# Side-chain replacements in a minibinder against a CENP-V/GFA domain protein

The site on this CENP-V/GFA domain-containing protein from Pseudomonadota mixes nonpolar side chains with arginines, aspartates and exposed loop backbone. A binder has to cover the nonpolar surface while compensating the polar groups for the water it displaces.

Target sequence: MITGGCLCGKVRYEYEGDITEIALCHCSQCRQAQGSAFATNSPVDARKMRFSGQEYLTEFECNQNKVRAFCQCCGSPLYSLRKDIPNIMRLRLGTVESSLSCENRYHIFTASKAAWEVITDDYPQYETRKDA

Starting 88-residue minibinder: GKLEELKELVEEYGASDELKEAVDKLIDLVQELIEKGFEAYAKLDKAINKTEKEITKLIKKEFGEKPNTKEAKDLFKILTDYFGEGYQ

Predicted complex (target, then binder):
């Protein structure tokens, strides 16, 4: 059981599945949405996610195919989702509070990496999409 | 949706058979992921990612690396809106 929530605690979730991979995404939208050098996110089964405090979630439609959800009270980003593949949610792992262990970590969209950020680990790096 | 729009544009703009086939493949893969659900994610995501990269490469090759024409502008807008760099 993976559990977590936003900074203010008004939005919380439980995920009845495993985290089997972690993407460190350097794309410009993730950097802007997170206010950070990159986002850490994982694919999860949207049907196994259970939220409380959903009335505090706001979904920003960054384009016609993608939404990014955040807590309207404190701003914590919680997930993103492709509208054409709504059964896959990409959970923002900075909001996880429970134990989490996952060795399958990789960097994506390094072509858009912030010039001031330095990758010092030895995880796989992809200039754009994973495995592409 | 945007994938059907892409299919219409590549056909209208006289794209290569290779590009048309890649777009059809992507449509099929996305539909399969929706139908099979999350347990198929690891395998289908890999195929989807490779196909989306191939489509991007073919559009740039066939219509230019800069959106200098109406056709290129239309296709690059879909690349941004649908395949976009920030959709993780």
């Amino acid at each position: 059981m993976i559990t977590g929530g936003c900074l203010c605690g008004k939005v919380r979730y439980e995920y009845e599945g495993d985290i089997t991979e972690i993407a460190l995404c350097h794309c410009s939208q993730c950097r802007q949405a997170q206010g950070s050098a990159f986002a850490t996110n994982s694919p999860v089964d949207a049907r196994k996610m259970r939220f409380s405090g959903q009335e505090y979630l706001t979904e920003f439609e960054c384009n016609q195919n993608k939404v990014r959800a955040f807590c309207q009270c404190c701003g914590s980003p919680l997930y993103s989702l492709r509208k054409d593949i709504p059964n896959i949610m990409r959970l923002r792992l900075g909001t996880v509070e429970s134990s989490l262990s996952c060795e399958n970590r990789y960097h994506i969209f390094t072509a858009s990496k912030a010039a001031w950020e330095v990758i010092t680990d030895d995880y796989p790096q992809y200039e754009t999409r994973k495995d592409a | 949706g945007k994938l059907e729009e892409l299919k219409e544009l590549v056909e209208e703009y006289g794209a290569s058979d290779e590009l048309k086939e890649a777009v059809d493949k992507l449509i099929d893969l996305v539909q399969e992921l929706i139908e099979k659900g999350f347990e198929a994610y690891a395998k289908l995501d890999k195929a989807i990612n490779k196909t989306e990269k191939e489509i991007t490469k073919l559009i740039k090759k066939e219509f230019g690396e800069k959106p200098n024409t109406k056709e290129a502008k239309d296709l690059f807008k879909i690349l941004t809106d649908y395949f976009g760099e920030g959709y993780q």

All structures and outcomes here are computed rather than measured, with each effect on binding judged from the interface of a modelled complex. Each round applies its replacements to the running best and is compared with it.

## Round 1: N49L

Binder Asn49, in helix 3, lies against target Arg129 and hydrogen-bonds to the backbone of target Lys130. With N49L, the design ranks lower, and the start remains the running best. Leucine touches both residues, but its side chain cannot form the hydrogen bond, which probably contributes to the decline.

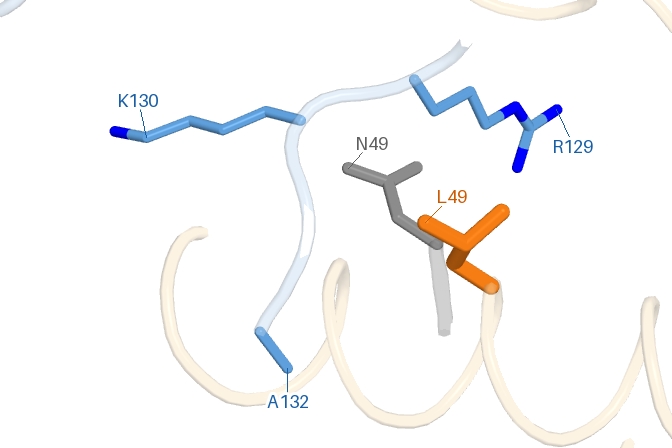
N49L near target Arg129, Lys130 and Ala132, with the old side chain gray, the new one orange and target residues blue. Here and below, any dashes link polar atoms that lie close in one sampled model; the text counts only contacts that most of the models share.

## Round 2: I34N

Binder Ile34, in helix 2, only grazes target Asp84 and Asn87. Predicted affinity increases with I34N, which is carried forward. Asparagine hydrogen-bonds to the backbone of target Asp84 and rests against Ile85, suggesting that this target loop suits a small polar partner.

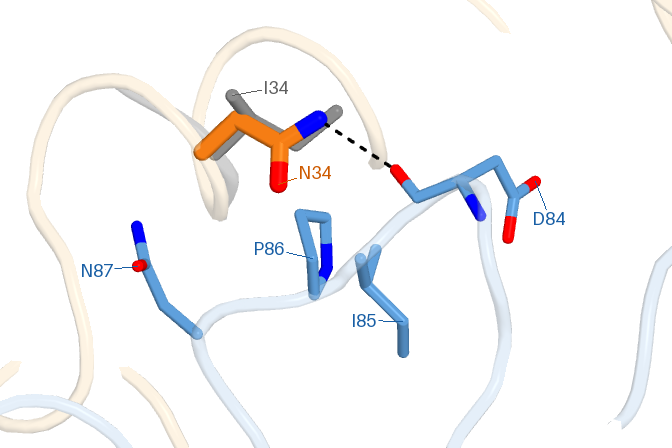
I34N beside target Asp84, Ile85, Pro86 and Asn87.

## Round 3: E52S

Binder Glu52, in helix 3, forms salt bridges with target Arg82 and Arg129. E52S leaves the ranking about the same and is not kept. Serine gives up both bridges but hydrogen-bonds to Arg129, so a neutral polar contact may be enough here.

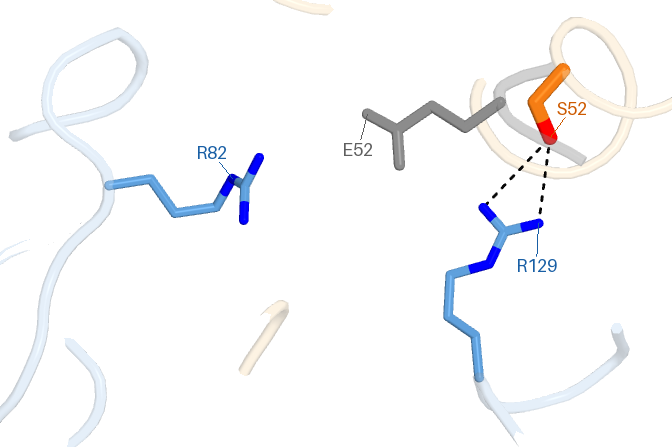
E52S with target Arg82 and Arg129.

## Round 4: N34D and P67K

Binder Asn34 bonds to the backbone of target Asp84 and touches Ile85, while the binder's loop residue Pro67 has no stable contact. Together, N34D and P67K rank about level with the running best, and neither is retained. Aspartate hydrogen-bonds to target Asn87, and the lysine finds no lasting partner. A small polar residue again seems suitable at position 34, although the two effects cannot be separated.

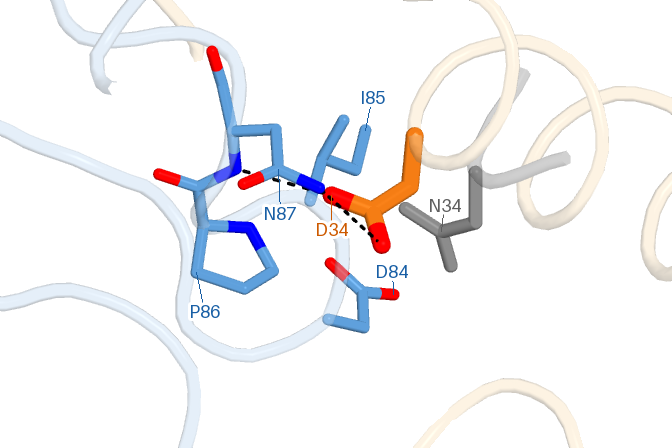
N34D beside target Asp84, Ile85, Pro86 and Asn87.

## Round 5: Y82F

Binder Tyr82, in helix 4, contacts target Asn65 and hydrogen-bonds to target Arg82 and Asp84. The Y82F variant is a poorer predicted binder and is set aside. Phenylalanine still touches Arg82 and Asp84, but bonds only through its backbone, to Arg82. The missing hydroxyl is the likely cost between these charged residues.

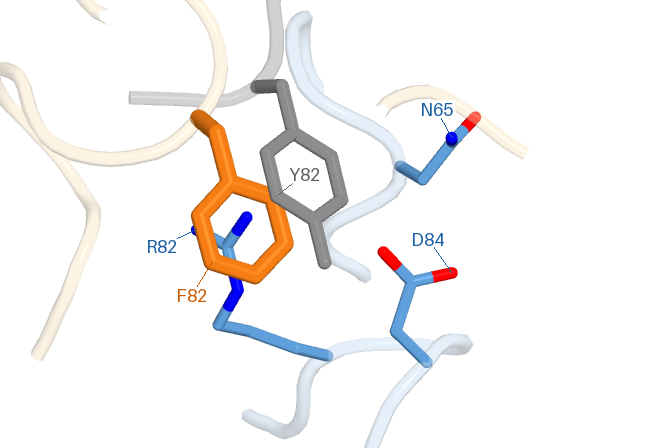
Y82F among target Asn65, Arg82 and Asp84.

## Round 6: K2L and E85D

Binder Lys2, in helix 1, hydrogen-bonds to target Gln64. Glu85, in the binder's tail, touches target Cys27 and Phe109 and bonds to target Ser28 and Ser112. K2L with E85D outperforms the running best in silico, and both are carried forward.

Leucine lies against target Gln64 and Asn65, while the shorter aspartate keeps only the Cys27 contact and the Ser28 bonds. Broader packing or a less flexible acid could explain the gain, but neither replacement is tested alone.

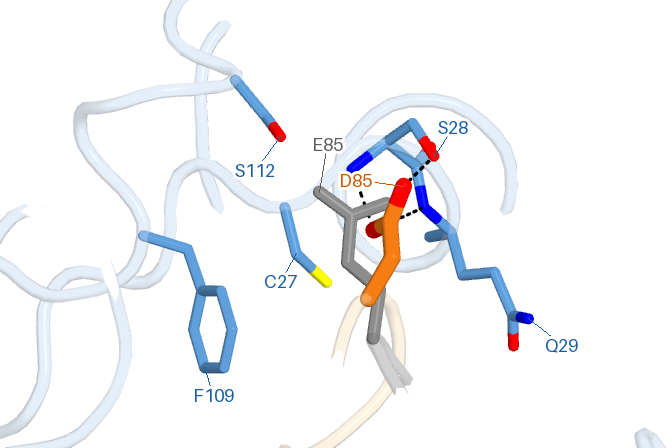
E85D with target Cys27, Ser28, Gln29, Phe109 and Ser112.

## Round 7: A15M and N34I

The binder's loop residue Ala15 has no persistent contact, whereas its Asn34 bonds to the backbone of target Asp84. Predicted affinity decreases with A15M and N34I, so both are dropped. Methionine gains no steady partner, and isoleucine touches target Ile85 without the hydrogen bond. That loss is a plausible cause, though this pair does not isolate it.

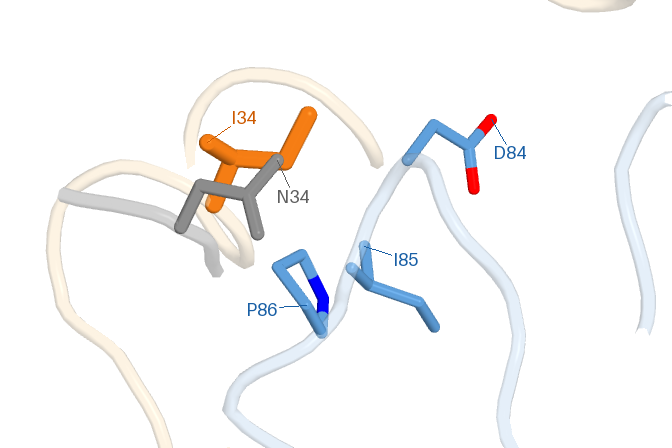
N34I near target Asp84, Ile85 and Pro86.

## Round 8: F83W

Binder Phe83, in helix 4, makes only glancing contact with target Arg82, Phe109 and Arg129. F83W is a comparable predicted binder and is not adopted. The larger ring settles against Arg129, but this contact appears to add little.

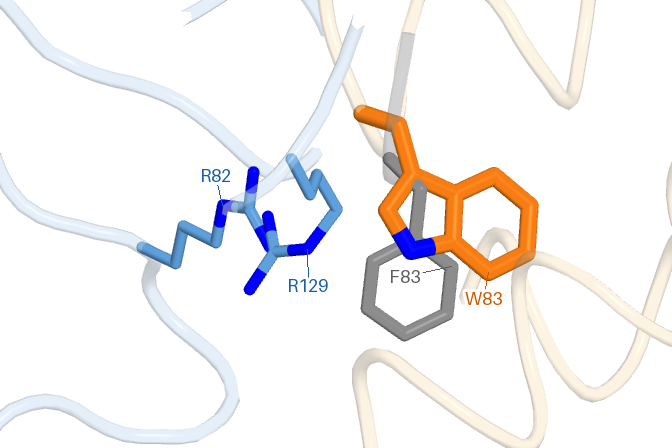
F83W with target Arg82 and Arg129.

## Round 9: N34I

Binder Asn34 still touches target Ile85 and bonds to the backbone of target Asp84. On its own, N34I ranks lower, so asparagine stays. Isoleucine merely brushes the target loop, and a backbone bond regained between binder Leu33 and target Asn87 apparently fails to compensate. This supports a polar role for position 34.

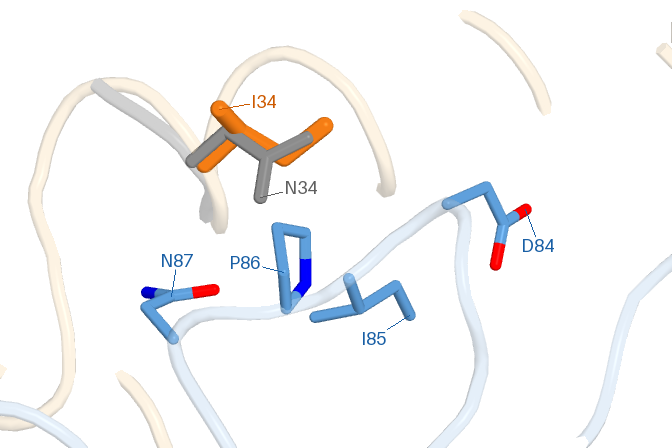
N34I beside target Asp84, Ile85, Pro86 and Asn87.

## Round 10: E52I

In the running best, binder Glu52 forms a salt bridge with target Arg129. E52I underperforms in silico and is discarded. Isoleucine touches the arginine but offers it no polar partner. Since serine is tolerated, hydrogen bonding may matter more here than charge.

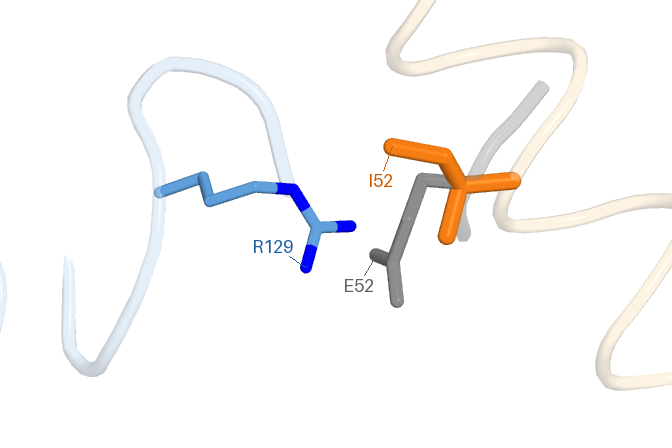
E52I next to target Arg129.

## Round 11: Q88N

The binder's terminal Gln88 hydrogen-bonds to target Arg90 and touches target Ile108, while its backbone bonds to target Ser80 and Arg92. Predicted affinity is essentially unchanged by Q88N, and glutamine stays. Asparagine preserves the backbone bonds and the Ile108 contact but only touches Arg90, suggesting that the side-chain bond is dispensable.

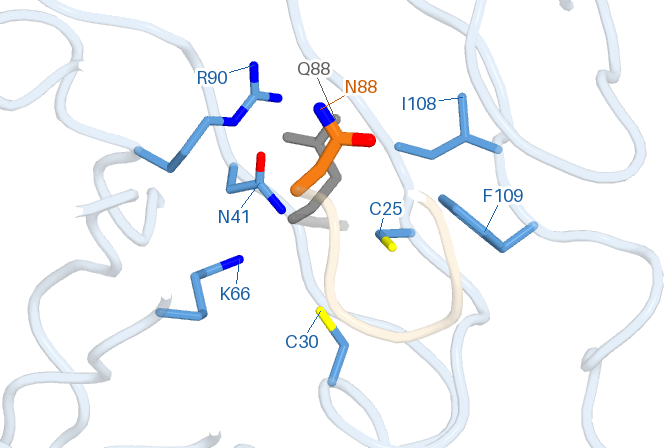
Q88N among target residues including Asn41, Arg90 and Ile108.

## Round 12: Q88H

Q88H puts a ring in place of the same binder amide, between target Arg90 and Ile108. The variant ranks alongside the running best and is not kept. Histidine reproduces the backbone bonds and the bond to Arg90. All three residues share the backbone contacts, which may explain the tolerance.

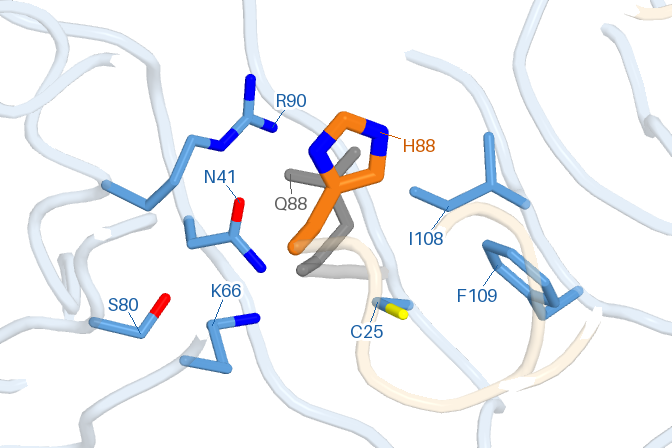
Q88H among target residues including Ser80, Arg90 and Ile108.

## Round 13: F38I

Binder Phe38, in helix 3, covers target Pro43, Val44, Asp45 and Ile88. F38I yields a better predicted binder and joins the running best. Isoleucine keeps all but the Ile88 contact, while binder Val30 now reaches target Asp84 and binder Asn34 shifts its bonding to target Asn87. The smaller side chain may let helix 2 sit more favorably against that loop.

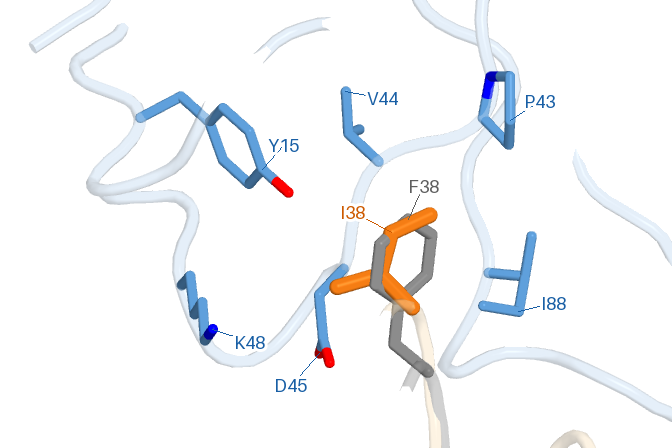
F38I with target residues including Pro43, Val44, Asp45 and Ile88.

## Round 14: N34I

Binder Asn34 now lies along target Ile85 and Pro86 and bonds to both the backbone and side chain of target Asn87. With N34I, predicted affinity decreases, and asparagine is retained. Isoleucine keeps only the Ile85 contact and a bond from its own backbone to Asn87, again pointing to the value of the amide.

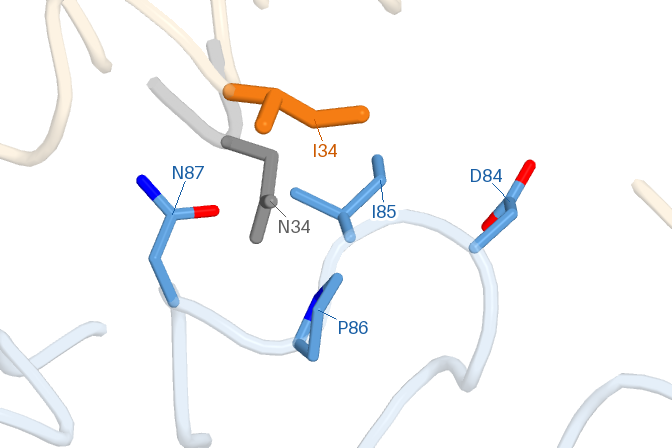
N34I at the target loop from Asp84 to Asn87.

## Round 15: V30S

Binder Val30, in helix 2, rests against target Asp84 and Ile85. The ranking holds about steady with V30S, which is not carried forward. Serine retains only the Ile85 contact, so the nonpolar bulk of valine seems to contribute little.

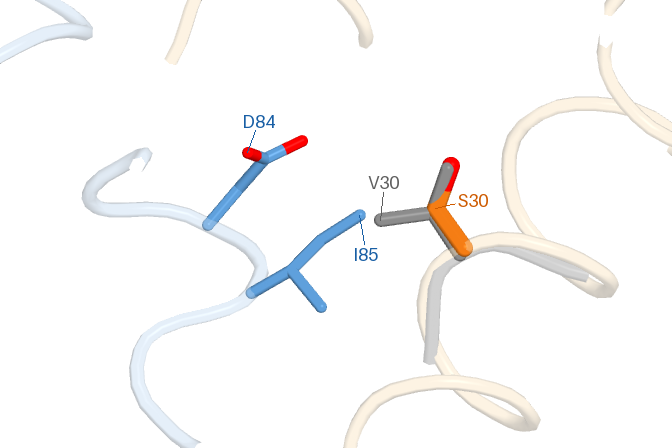
V30S beside target Asp84 and Ile85.

## Round 16: N34W and K53H

Binder Asn34 bonds to target Asn87, while binder Lys53, in helix 3, bonds to the backbone of target Asp131 and touches Ala132. The combination of N34W and K53H underperforms in silico and is dropped. Tryptophan lies against target Pro86 and Asn87, and histidine keeps the Ala132 contact. Both positions lose side-chain hydrogen bonds, so either could be responsible.

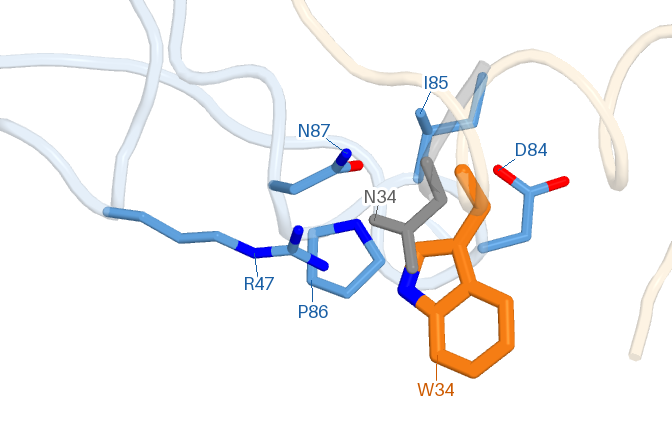
N34W with target Arg47 and the loop from Asp84 to Asn87.

## Round 17: G84A

Binder Gly84, just past helix 4, has slight contact with target Phe109. G84A ranks lower, and glycine stays. Alanine makes similarly slight contact, so the local contacts do not explain the result. Glycine may permit a backbone shape that positions the tail.

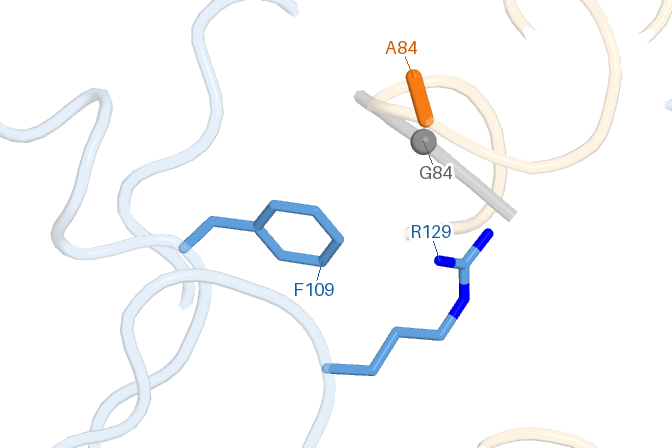
G84A near target Phe109 and Arg129.

## The design with K2L, I34N, F38I and E85D

The overall best design comes from round 13 and carries these four replacements. It ranks far higher than the start, and its interface is predicted with confidence.

Final sequence: GLLEELKELVEEYGASDELKEAVDKLIDLVQELNEKGIEAYAKLDKAINKTEKEITKLIKKEFGEKPNTKEAKDLFKILTDYFGDGYQ

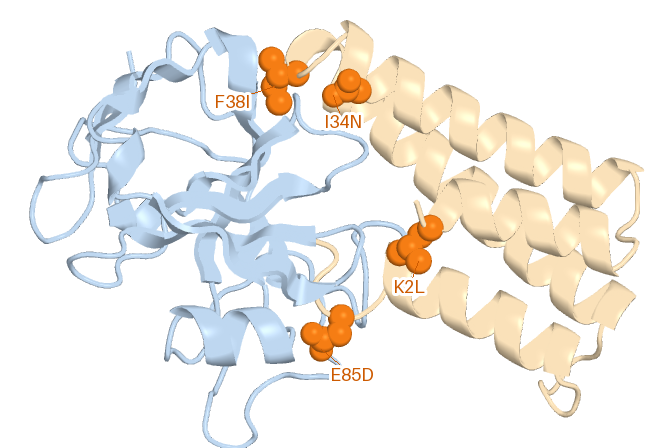
The whole final complex, with the target pale blue, the binder pale orange and the side chains changed by K2L, I34N, F38I and E85D as orange spheres.

## What this target wants from a binder

The predictions favor hydrogen-bonding side chains at three binder positions: asparagine, or perhaps aspartate, at 34 for the target loop from Asp84 to Asn87; tyrosine at 82 for target Asp84; and asparagine at 49 for target Arg129 and Lys130. Binder position 52 accepts glutamate or serine. At 38, isoleucine is preferred to phenylalanine against the target strand around Val44. Binder Leu33 and Tyr41 cover target Ile88 in the model but are untested.

The binder's tail attaches largely through backbone hydrogen bonds and fares better in the predictions with glycine than alanine at 84. Binder Leu2 and Asp85 are favored as a pair, while positions 30, 83 and 88 tolerate the alternatives tried. Above all, the predictions favor avoiding nonpolar replacements at binder positions 34, 49, 52 and 82, where packing alone appears not to repay the lost polar bonds.